# Sequence edits in a nanobody designed against riboflavin kinase

The target was riboflavin kinase from Mycobacteriales.

Target sequence: MNLLGYAAGEIVRGEGRGAPMGFPTANIAAEDESRIPEDGVYFGWFTLADGDPPRGSLHPGTWLPTLVSVGENPTFDGRKRTVEAYVIDFDADLYGANAITELTHLVRKQEQFNSIDELIVAMNGDKASARELMSRYPARPQQS

Starting nanobody (VHH) binder, numbered sequentially along the chain: EVQLVESGGGLVQAGGSLRLSCVASGIDISKNWLAWYRQPPGNERDWVATIVGNLKALADSVKGRFTVSRDNAKNTLYLQMNSLEPEDTATYYCWDYDDDIWGQGTLVTVSS

A model of the two together, with the target as the first chain:
């Protein structure tokens, strides 16, 4: 039990900024933001909620490793938290599915970037960190 | 005081059904991440089911046989277990992630 936070909700269309750079993400519309941790990039685990059809190799109750970018967008009434999951080694459309994601490790604190090249370097570093965590945790940890 | 208390375990024949209850006191669990885990004799606790808001997830080993639900009016989490198999024998625990509280467990024994 080493959760830094979690998010659950429907996968919606987001801004899609990661896809052209090779980082397609699934935006989780979390109605309860109280368990979303501070902004940053996290490693964790991602599943589909019961009742959803399978999407590629992912089915309800199967947990896949994921990177999750937590941030904010301005809204008319203030700020809205954003939760963008990049499910590792996964290549199927998640739009409209209901998902649950666990955030278990902080990979990178929130950063400002001066160029798209700096952002790409950071995102590739995030993937490398996730690969190391996957080696250390080849399956979602069980409780003991 | 704050606690979770499981009940409903017991001895049941293979193919039978049980409903486990997890009653929360001292806290409101209506919006929390709640889960059922089970610990077979001599083994680690295995994840069984999760409920978060209206979303649910169940482990592959129990899918189609178990269902998880929550009754907010009674501040209670349930696990309905149907078509029980000897491999389901375990101590079952409820867990509230938001408050980091476990129940004491209830033993389920499934005989063949």
């Amino acid at each position: 039990m080493n959760l830094l936070g979690y998010a659950a909700g429907e996968i919606v269309r987001g801004e899609g900024r990661g896809a052209p750079m090779g980082f397609p993400t699934a935006n989780i519309a979390a109605e309860d933001e109280s368990r979303i941790p501070e902004d940053g990039v996290y490693f964790g685990w991602f599943t589909l909620a019961d009742g959803d059809p399978p999407r590629g190799s992912l089915h309800p109750g199967t947990w896949l490793p994921t990177l999750v970018s937590v941030g904010e967008n301005p809204t008319f009434d203030g700020r809205k938290r954003t939760v963008e999951a990049y499910v590792i080694d996964f290549d199927a459309d998640l739009y409209g599915a209901n998902a649950i994601t666990e955030l278990t490790h902080l990979v990178r604190k929130q950063e400002q970037f001066n160029s798209i090249d700096e952002l790409i370097v950071a995102m590739n570093g995030d993937k490398a960190s996730a690969r190391e965590l996957m080696s250390r945790y080849p399956a979602r940890p069980q409780q003991s | 005081e704050v606690q979770l208390v499981e009940s409903g375990g017991g001895l049941v024949q293979a193919g039978g059904s049980l409903r486990l209850s997890c009653v929360a006191s001292g806290i409101d669990i209506s919006k929390n991440w709640l889960a059922w885990y089970r610990q077979p004799p001599g083994n680690e606790r295995d994840w069984v089911a999760t409920i978060v808001g209206n979303l649910k997830a169940l482990a592959d080993s129990v899918k189609g046989r178990f269902t998880v639900s929550r009754d907010n009016a009674k501040n209670t989490l349930y696990l309905q277990m149907n078509s029980l198999e000897p491999e389901d024998t375990a101590t079952y625990y409820c867990w509230d992630y938001d408050d980091d509280i476990w129940g004491q467990g209830t033993l389920v024994t499934v005989s063949s």

All structures and binding effects described here were predicted by computation, and none was measured.

1. K56H/A57W rendered the binder less potent in predicted binding than the parent sequence (the best design so far, here the starting one). The edits placed two aromatic side chains in CDR2, where a lysine and an alanine had been. Neither design could be placed reliably on the target, so contacts offered no explanation, and the pair was discarded.

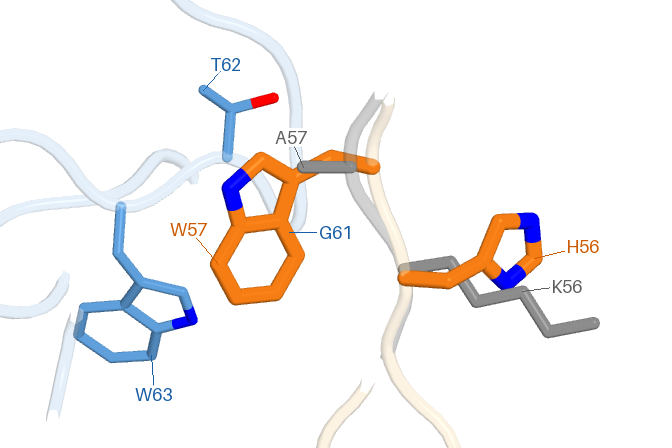
K56H/A57W near target G61, T62 and W63, with the parent laid onto the variant's pose; old side chains are gray, new ones orange and target residues blue. Only one of the repeated predictions is pictured each time, with dashes for its possible hydrogen bonds; the description keeps to bonds found in a majority of the models.

2. K31E, set against the parent sequence, gave weaker predicted binding. The edit turned a positive charge in CDR1 into a negative one. With no dependable model of either complex, the loss could not be traced to any charge on the target. K31 was retained.

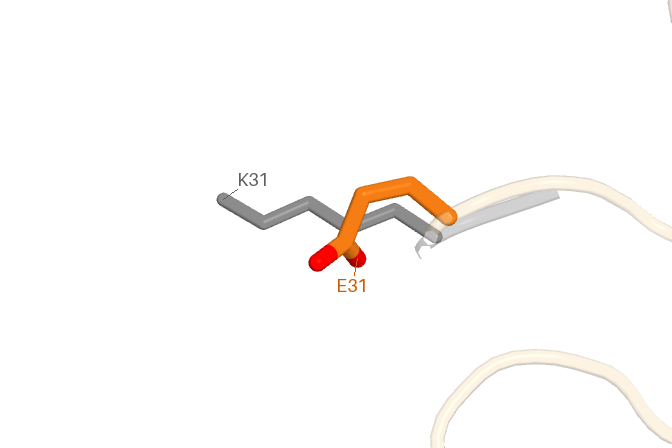
The K31E edit, with no target residue close enough to be drawn.

3. All told, the W33K/L58Y variant was predicted to bind the target more weakly than the parent sequence. It exchanged a large aromatic group in CDR1 for a flexible cation, and a CDR2 leucine for tyrosine. The binding geometry remained uncertain, the effects of the two edits could not be separated, and neither was kept.

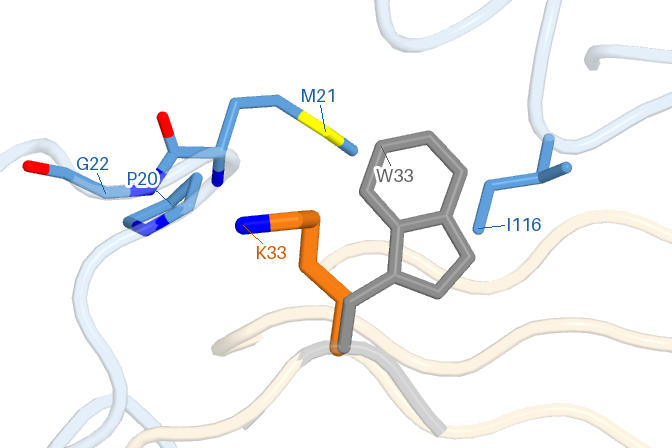
W33K near target P20, M21, G22 and I116, with the parent superimposed on the variant's pose.

4. When D98K was put into the binder, computed affinity for the target fell. This charge reversal lay in CDR3. No partner could be assigned to either the aspartate or the lysine, so the cause was unresolved and the parent sequence stood.

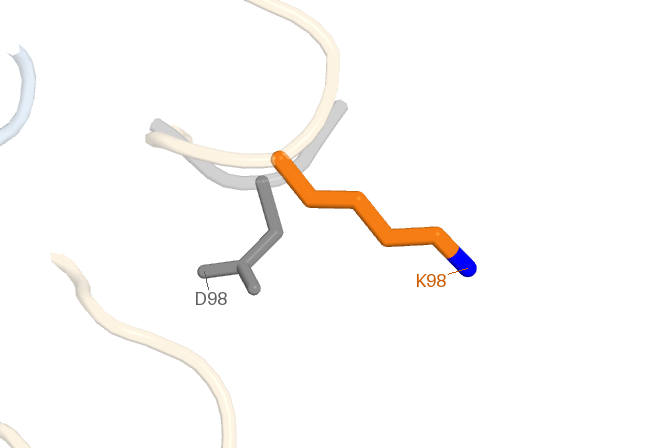
D98K, with the parent laid onto the variant's pose and no target residue near enough to show.

5. With L58F/D98I, the predicted affinity of the binder dropped below that of the parent sequence. The variant gained an aromatic ring in CDR2 and a hydrophobic side chain in place of the CDR3 acid. The added nonpolar surface produced no well-defined complex, and both edits were dropped.

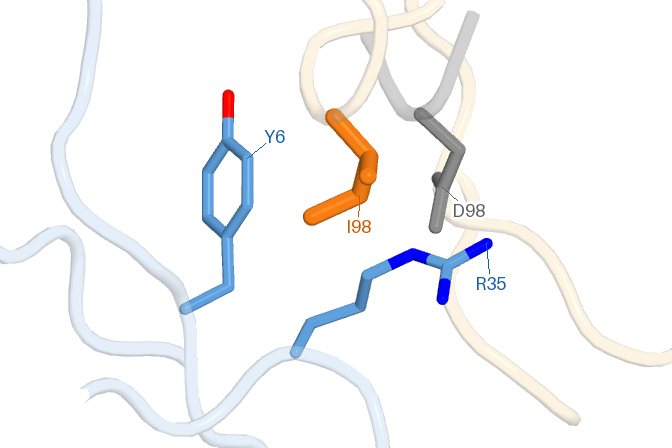
D98I shown with target Y6 and R35.

6. V52I/K56P was compared with the parent sequence, and the computed outcome was negative for binding. Both edits lay in CDR2, where isoleucine added a little bulk and proline removed a charge and restricted the backbone. Either could have been responsible, since there were no trustworthy contacts to distinguish them. The variant was set aside.

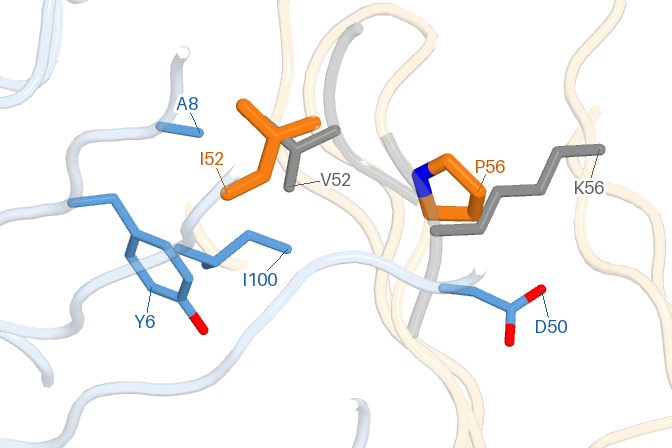
V52I/K56P shown with target Y6, A8, D50 and I100.

7. L58P left the binder less potent, by prediction, than the parent sequence. Proline lacks a backbone amide hydrogen and may have distorted this end of CDR2, although the binder's placement was too uncertain to support that inference. L58 stayed.

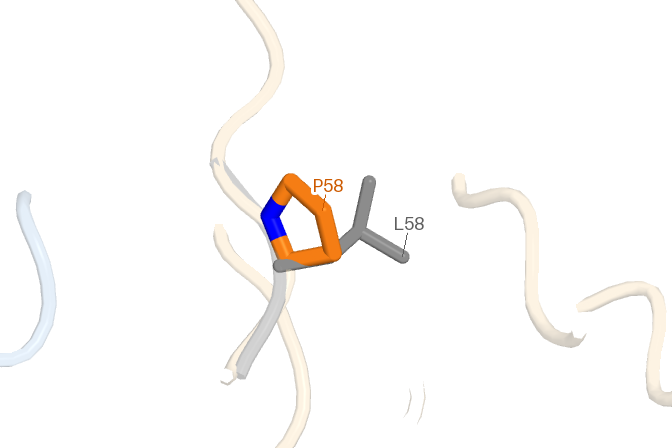
L58P, with the parent superimposed on the variant's pose and no target residue within drawing range.

8. A57R, relative to the parent sequence, was weaker in modelled binding. A long, positively charged side chain replaced a methyl group in CDR2. The binder still had no settled position on the target, leaving the loss unexplained, and the edit was rejected.

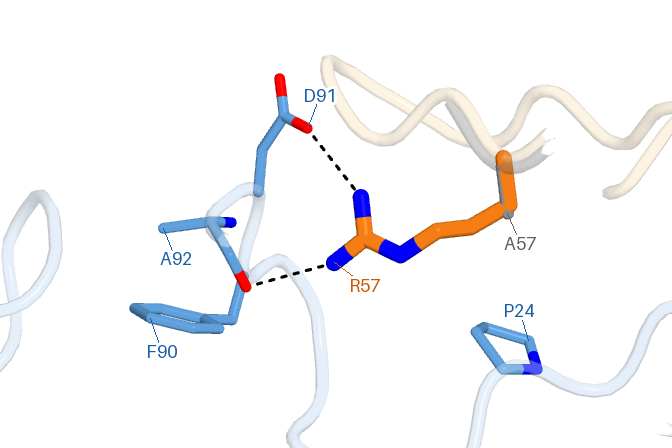
A57R near target P24, F90, D91 and A92, with the parent laid onto the variant's pose.

9. Overall, the A57V variant was predicted to bind the target far more strongly than the parent sequence. Whereas the alanine design had no reliable placement, this one formed a defined complex in which binder V57 packed against target D50, P60 and I100. A compact, branched hydrophobic group plausibly filled a space that alanine could not, without the bulk of the tryptophan or the length and charge of the arginine tried earlier. This variant became the parent sequence.

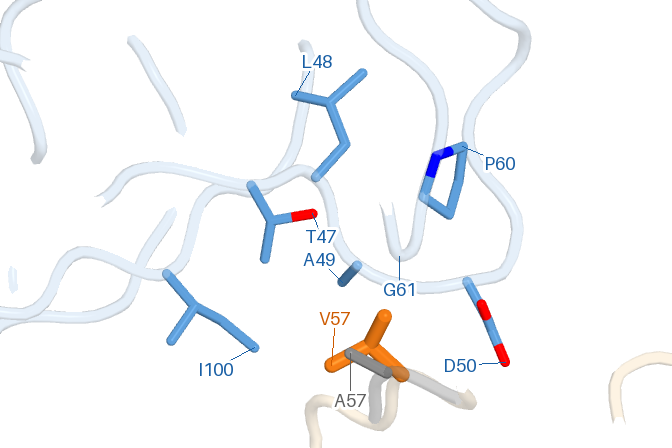
A57V among target T47, L48, A49, D50, P60, G61 and I100.

10. When V52M was introduced, predicted affinity for the target fell sharply. In the parent sequence, V52 of CDR2 rested against target Y6, A8 and I100, but with methionine the complex was no longer well defined. The longer side chain may have been too large for this patch, a reading consistent with the earlier loss for V52I/K56P, although that pair did not isolate the isoleucine. V52 was retained.

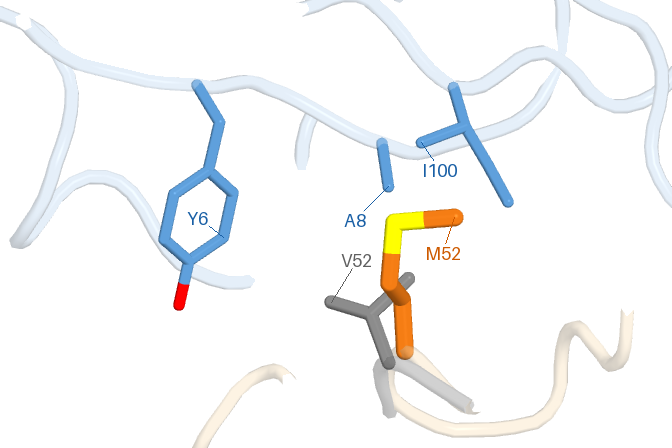
V52M beside target Y6, A8 and I100, with the variant laid onto the parent's pose.

11. With N54S/L55Y, the expected affinity of the binder rose. In CDR2, N54 had made no consistent contact, whereas S54 hydrogen-bonded to target E31 through its backbone and side chain. Binder Y55 kept the leucine's packing against target A8, A49, N98 and I100 and extended it to G9 and E31, while binder V52 lost contact with target A8. The broader aromatic surface, the new polar bonds or both could have accounted for the gain. Both edits were carried forward alongside A57V.

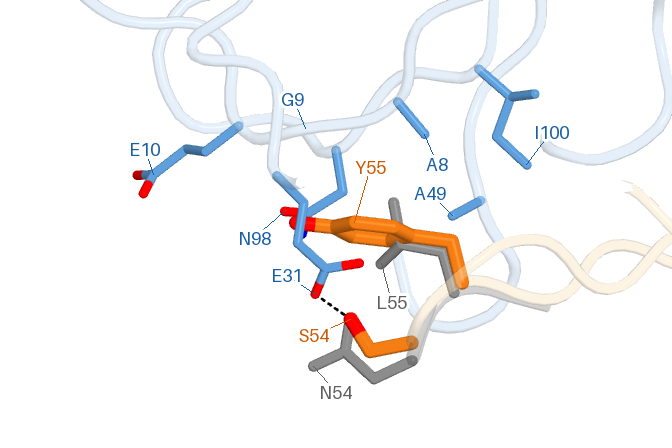
N54S/L55Y shown with target A8, G9, E10, E31, A49, N98 and I100.

12. For V57H/D98V against the parent sequence, the computed outcome was strongly negative for binding. Binder V57 had been nestled against target T47, D50, P60 and I100. Binder D98 had lain against target Y6 and R35, forming a hydrogen bond with the tyrosine and a salt bridge with the arginine. The variant could not be positioned with confidence. Histidine may have been too large and polar for the valine's site, and valine could not supply the aspartate's polar bonds, but the share of each edit was unknown. Neither was kept.

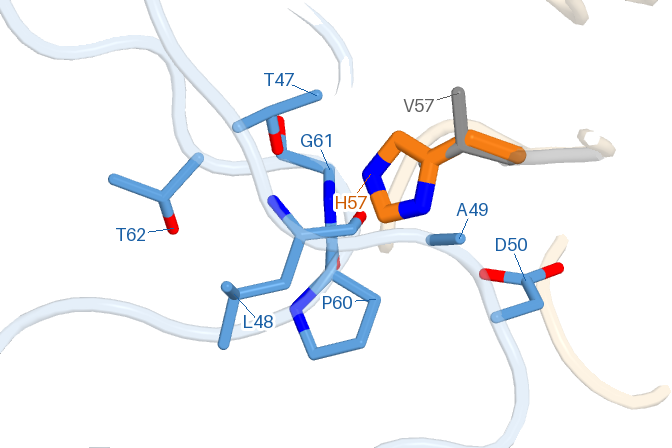
V57H near target T47, D50, P60 and their neighbours, with the variant superimposed on the parent's pose.

13. Y97K/D99G made the binder less potent in predicted binding. In CDR3, Y97 had packed against target L3 and Y6 and hydrogen-bonded to the backbone of target G5, whereas K97 kept only the L3 contact. Binder W95 also lost its contact with L3, and position 99 had no persistent partner as either aspartate or glycine. The lost contacts, a charge next to a nonpolar patch or a more flexible loop might each have contributed. The parent sequence was unchanged.

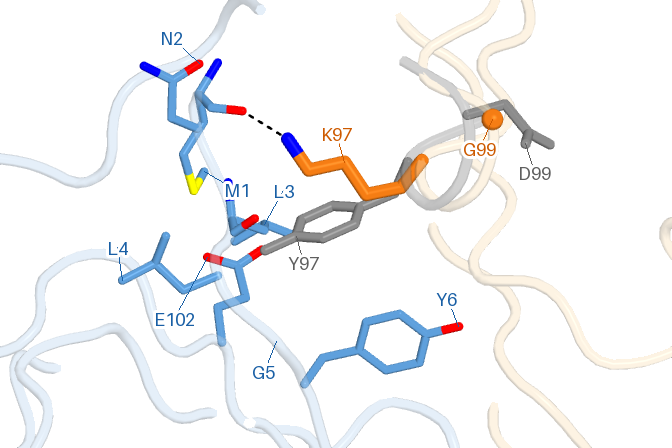
Y97K/D99G shown with target residues M1 through Y6 and E102.

14. W33L/Y97G, compared with the parent sequence, gave stronger predicted binding. In CDR1, L33 preserved the tryptophan's backbone hydrogen bond to target Y6 and its packing against Y6 and E102, giving up target W63 and I100 but reaching L3. In CDR3, G97 only grazed target L3 and lost the tyrosine's contacts with G5 and Y6. Elsewhere, binder V52 regained target A8, and binder W47 lost a backbone hydrogen bond to target Q142. The contacts did not readily explain the gain, though smaller side chains may have let the binder seat more comfortably. The result also suggested that loss of the tyrosine was not the whole explanation for variant 13. Both edits entered the parent sequence.

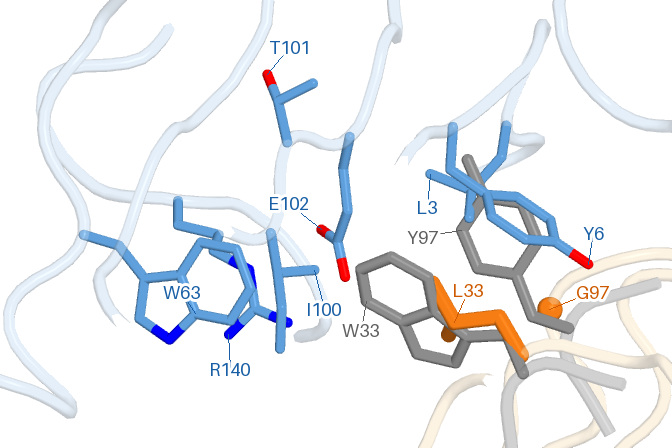
W33L/Y97G shown with target L3, Y6, W63, I100, T101, E102 and R140.

15. On balance, the S54G variant was predicted to bind about as well as the parent sequence. Glycine gave up the CDR2 serine's hydrogen bonds to target E31, while framework residue W47 of the binder recovered its backbone hydrogen bond to target Q142. Either the bonds to E31 contributed little or the changes offset each other. S54 was kept.

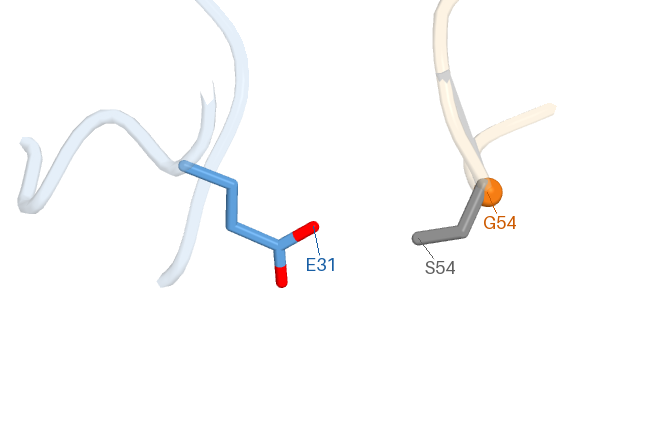
S54G shown with target E31.

16. When Y55D was placed in the binder, modelled affinity for the target fell steeply. The CDR2 tyrosine had covered target A8, G9, E31, A49, N98 and I100, and with aspartate no reliable complex remained. Since both leucine and tyrosine had packed here, the site probably needed a sizeable nonpolar surface. A short carboxylate would lack that surface and might also be repelled by target E31. The edit was discarded.

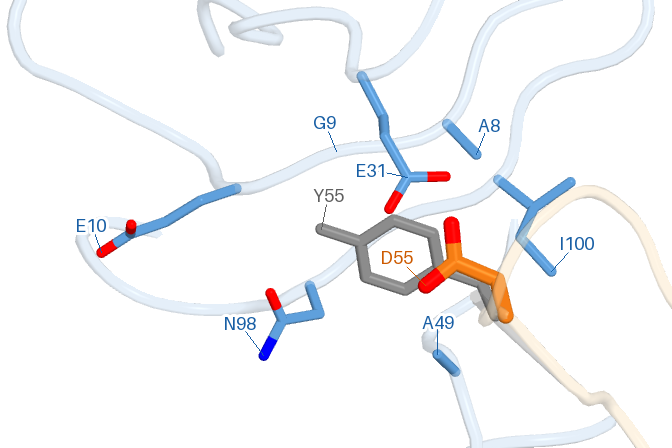
Y55D near target A8, G9, E10, E31, A49, N98 and I100, with the variant laid onto the parent's pose.

The best design overall was variant 14, which carried W33L/N54S/L55Y/A57V/Y97G. It had a confidently modelled interface and was predicted to bind far better than the starting nanobody.

Final sequence: EVQLVESGGGLVQAGGSLRLSCVASGIDISKNLLAWYRQPPGNERDWVATIVGSYKVLADSVKGRFTVSRDNAKNTLYLQMNSLEPEDTATYYCWDGDDDIWGQGTLVTVSS

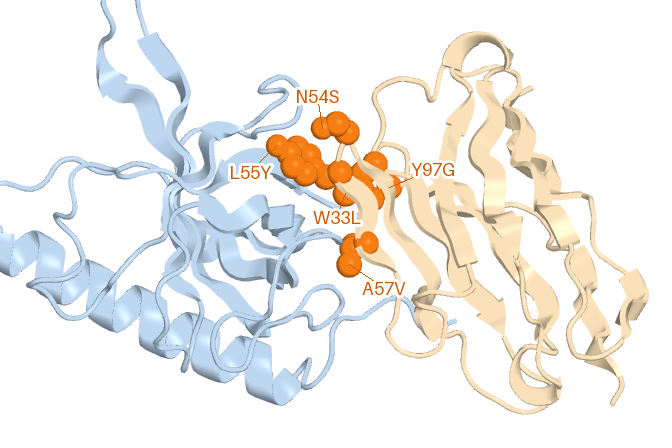
The whole final complex, with the target in pale blue, the binder in pale orange and the side chains that differ from the start as orange spheres.

The predictions favored a binder whose CDR2 fitted closely around target I100. This meant a compact hydrophobic valine at position 57 against target D50 and P60, another valine at 52 against target Y6 and A8, and a large uncharged residue such as tyrosine at 55. Valine at 57 was the only single edit shown to bring a large predicted gain. Position 54 accepted serine or glycine about equally. Nearby, the backbones of binder K56 and L58 hydrogen-bonded to target D50, which also formed a salt bridge with binder K63.

Outside CDR2, the predictions favored leucine at 33 together with glycine at 97, by target L3, and an aspartate at 98 to engage target Y6 and R35. Binder N32, Y37, W47, D60 and W95 also met the target but were never varied. The changes to avoid on this evidence were methionine at 52, aspartate at 55, arginine at 57, proline at 58 and charge reversal at 31 or 98. Aromatic rings at 57, lysine at 33 or 97 and hydrophobic residues at 98 were disfavored with less certainty, because each was tried only alongside another edit.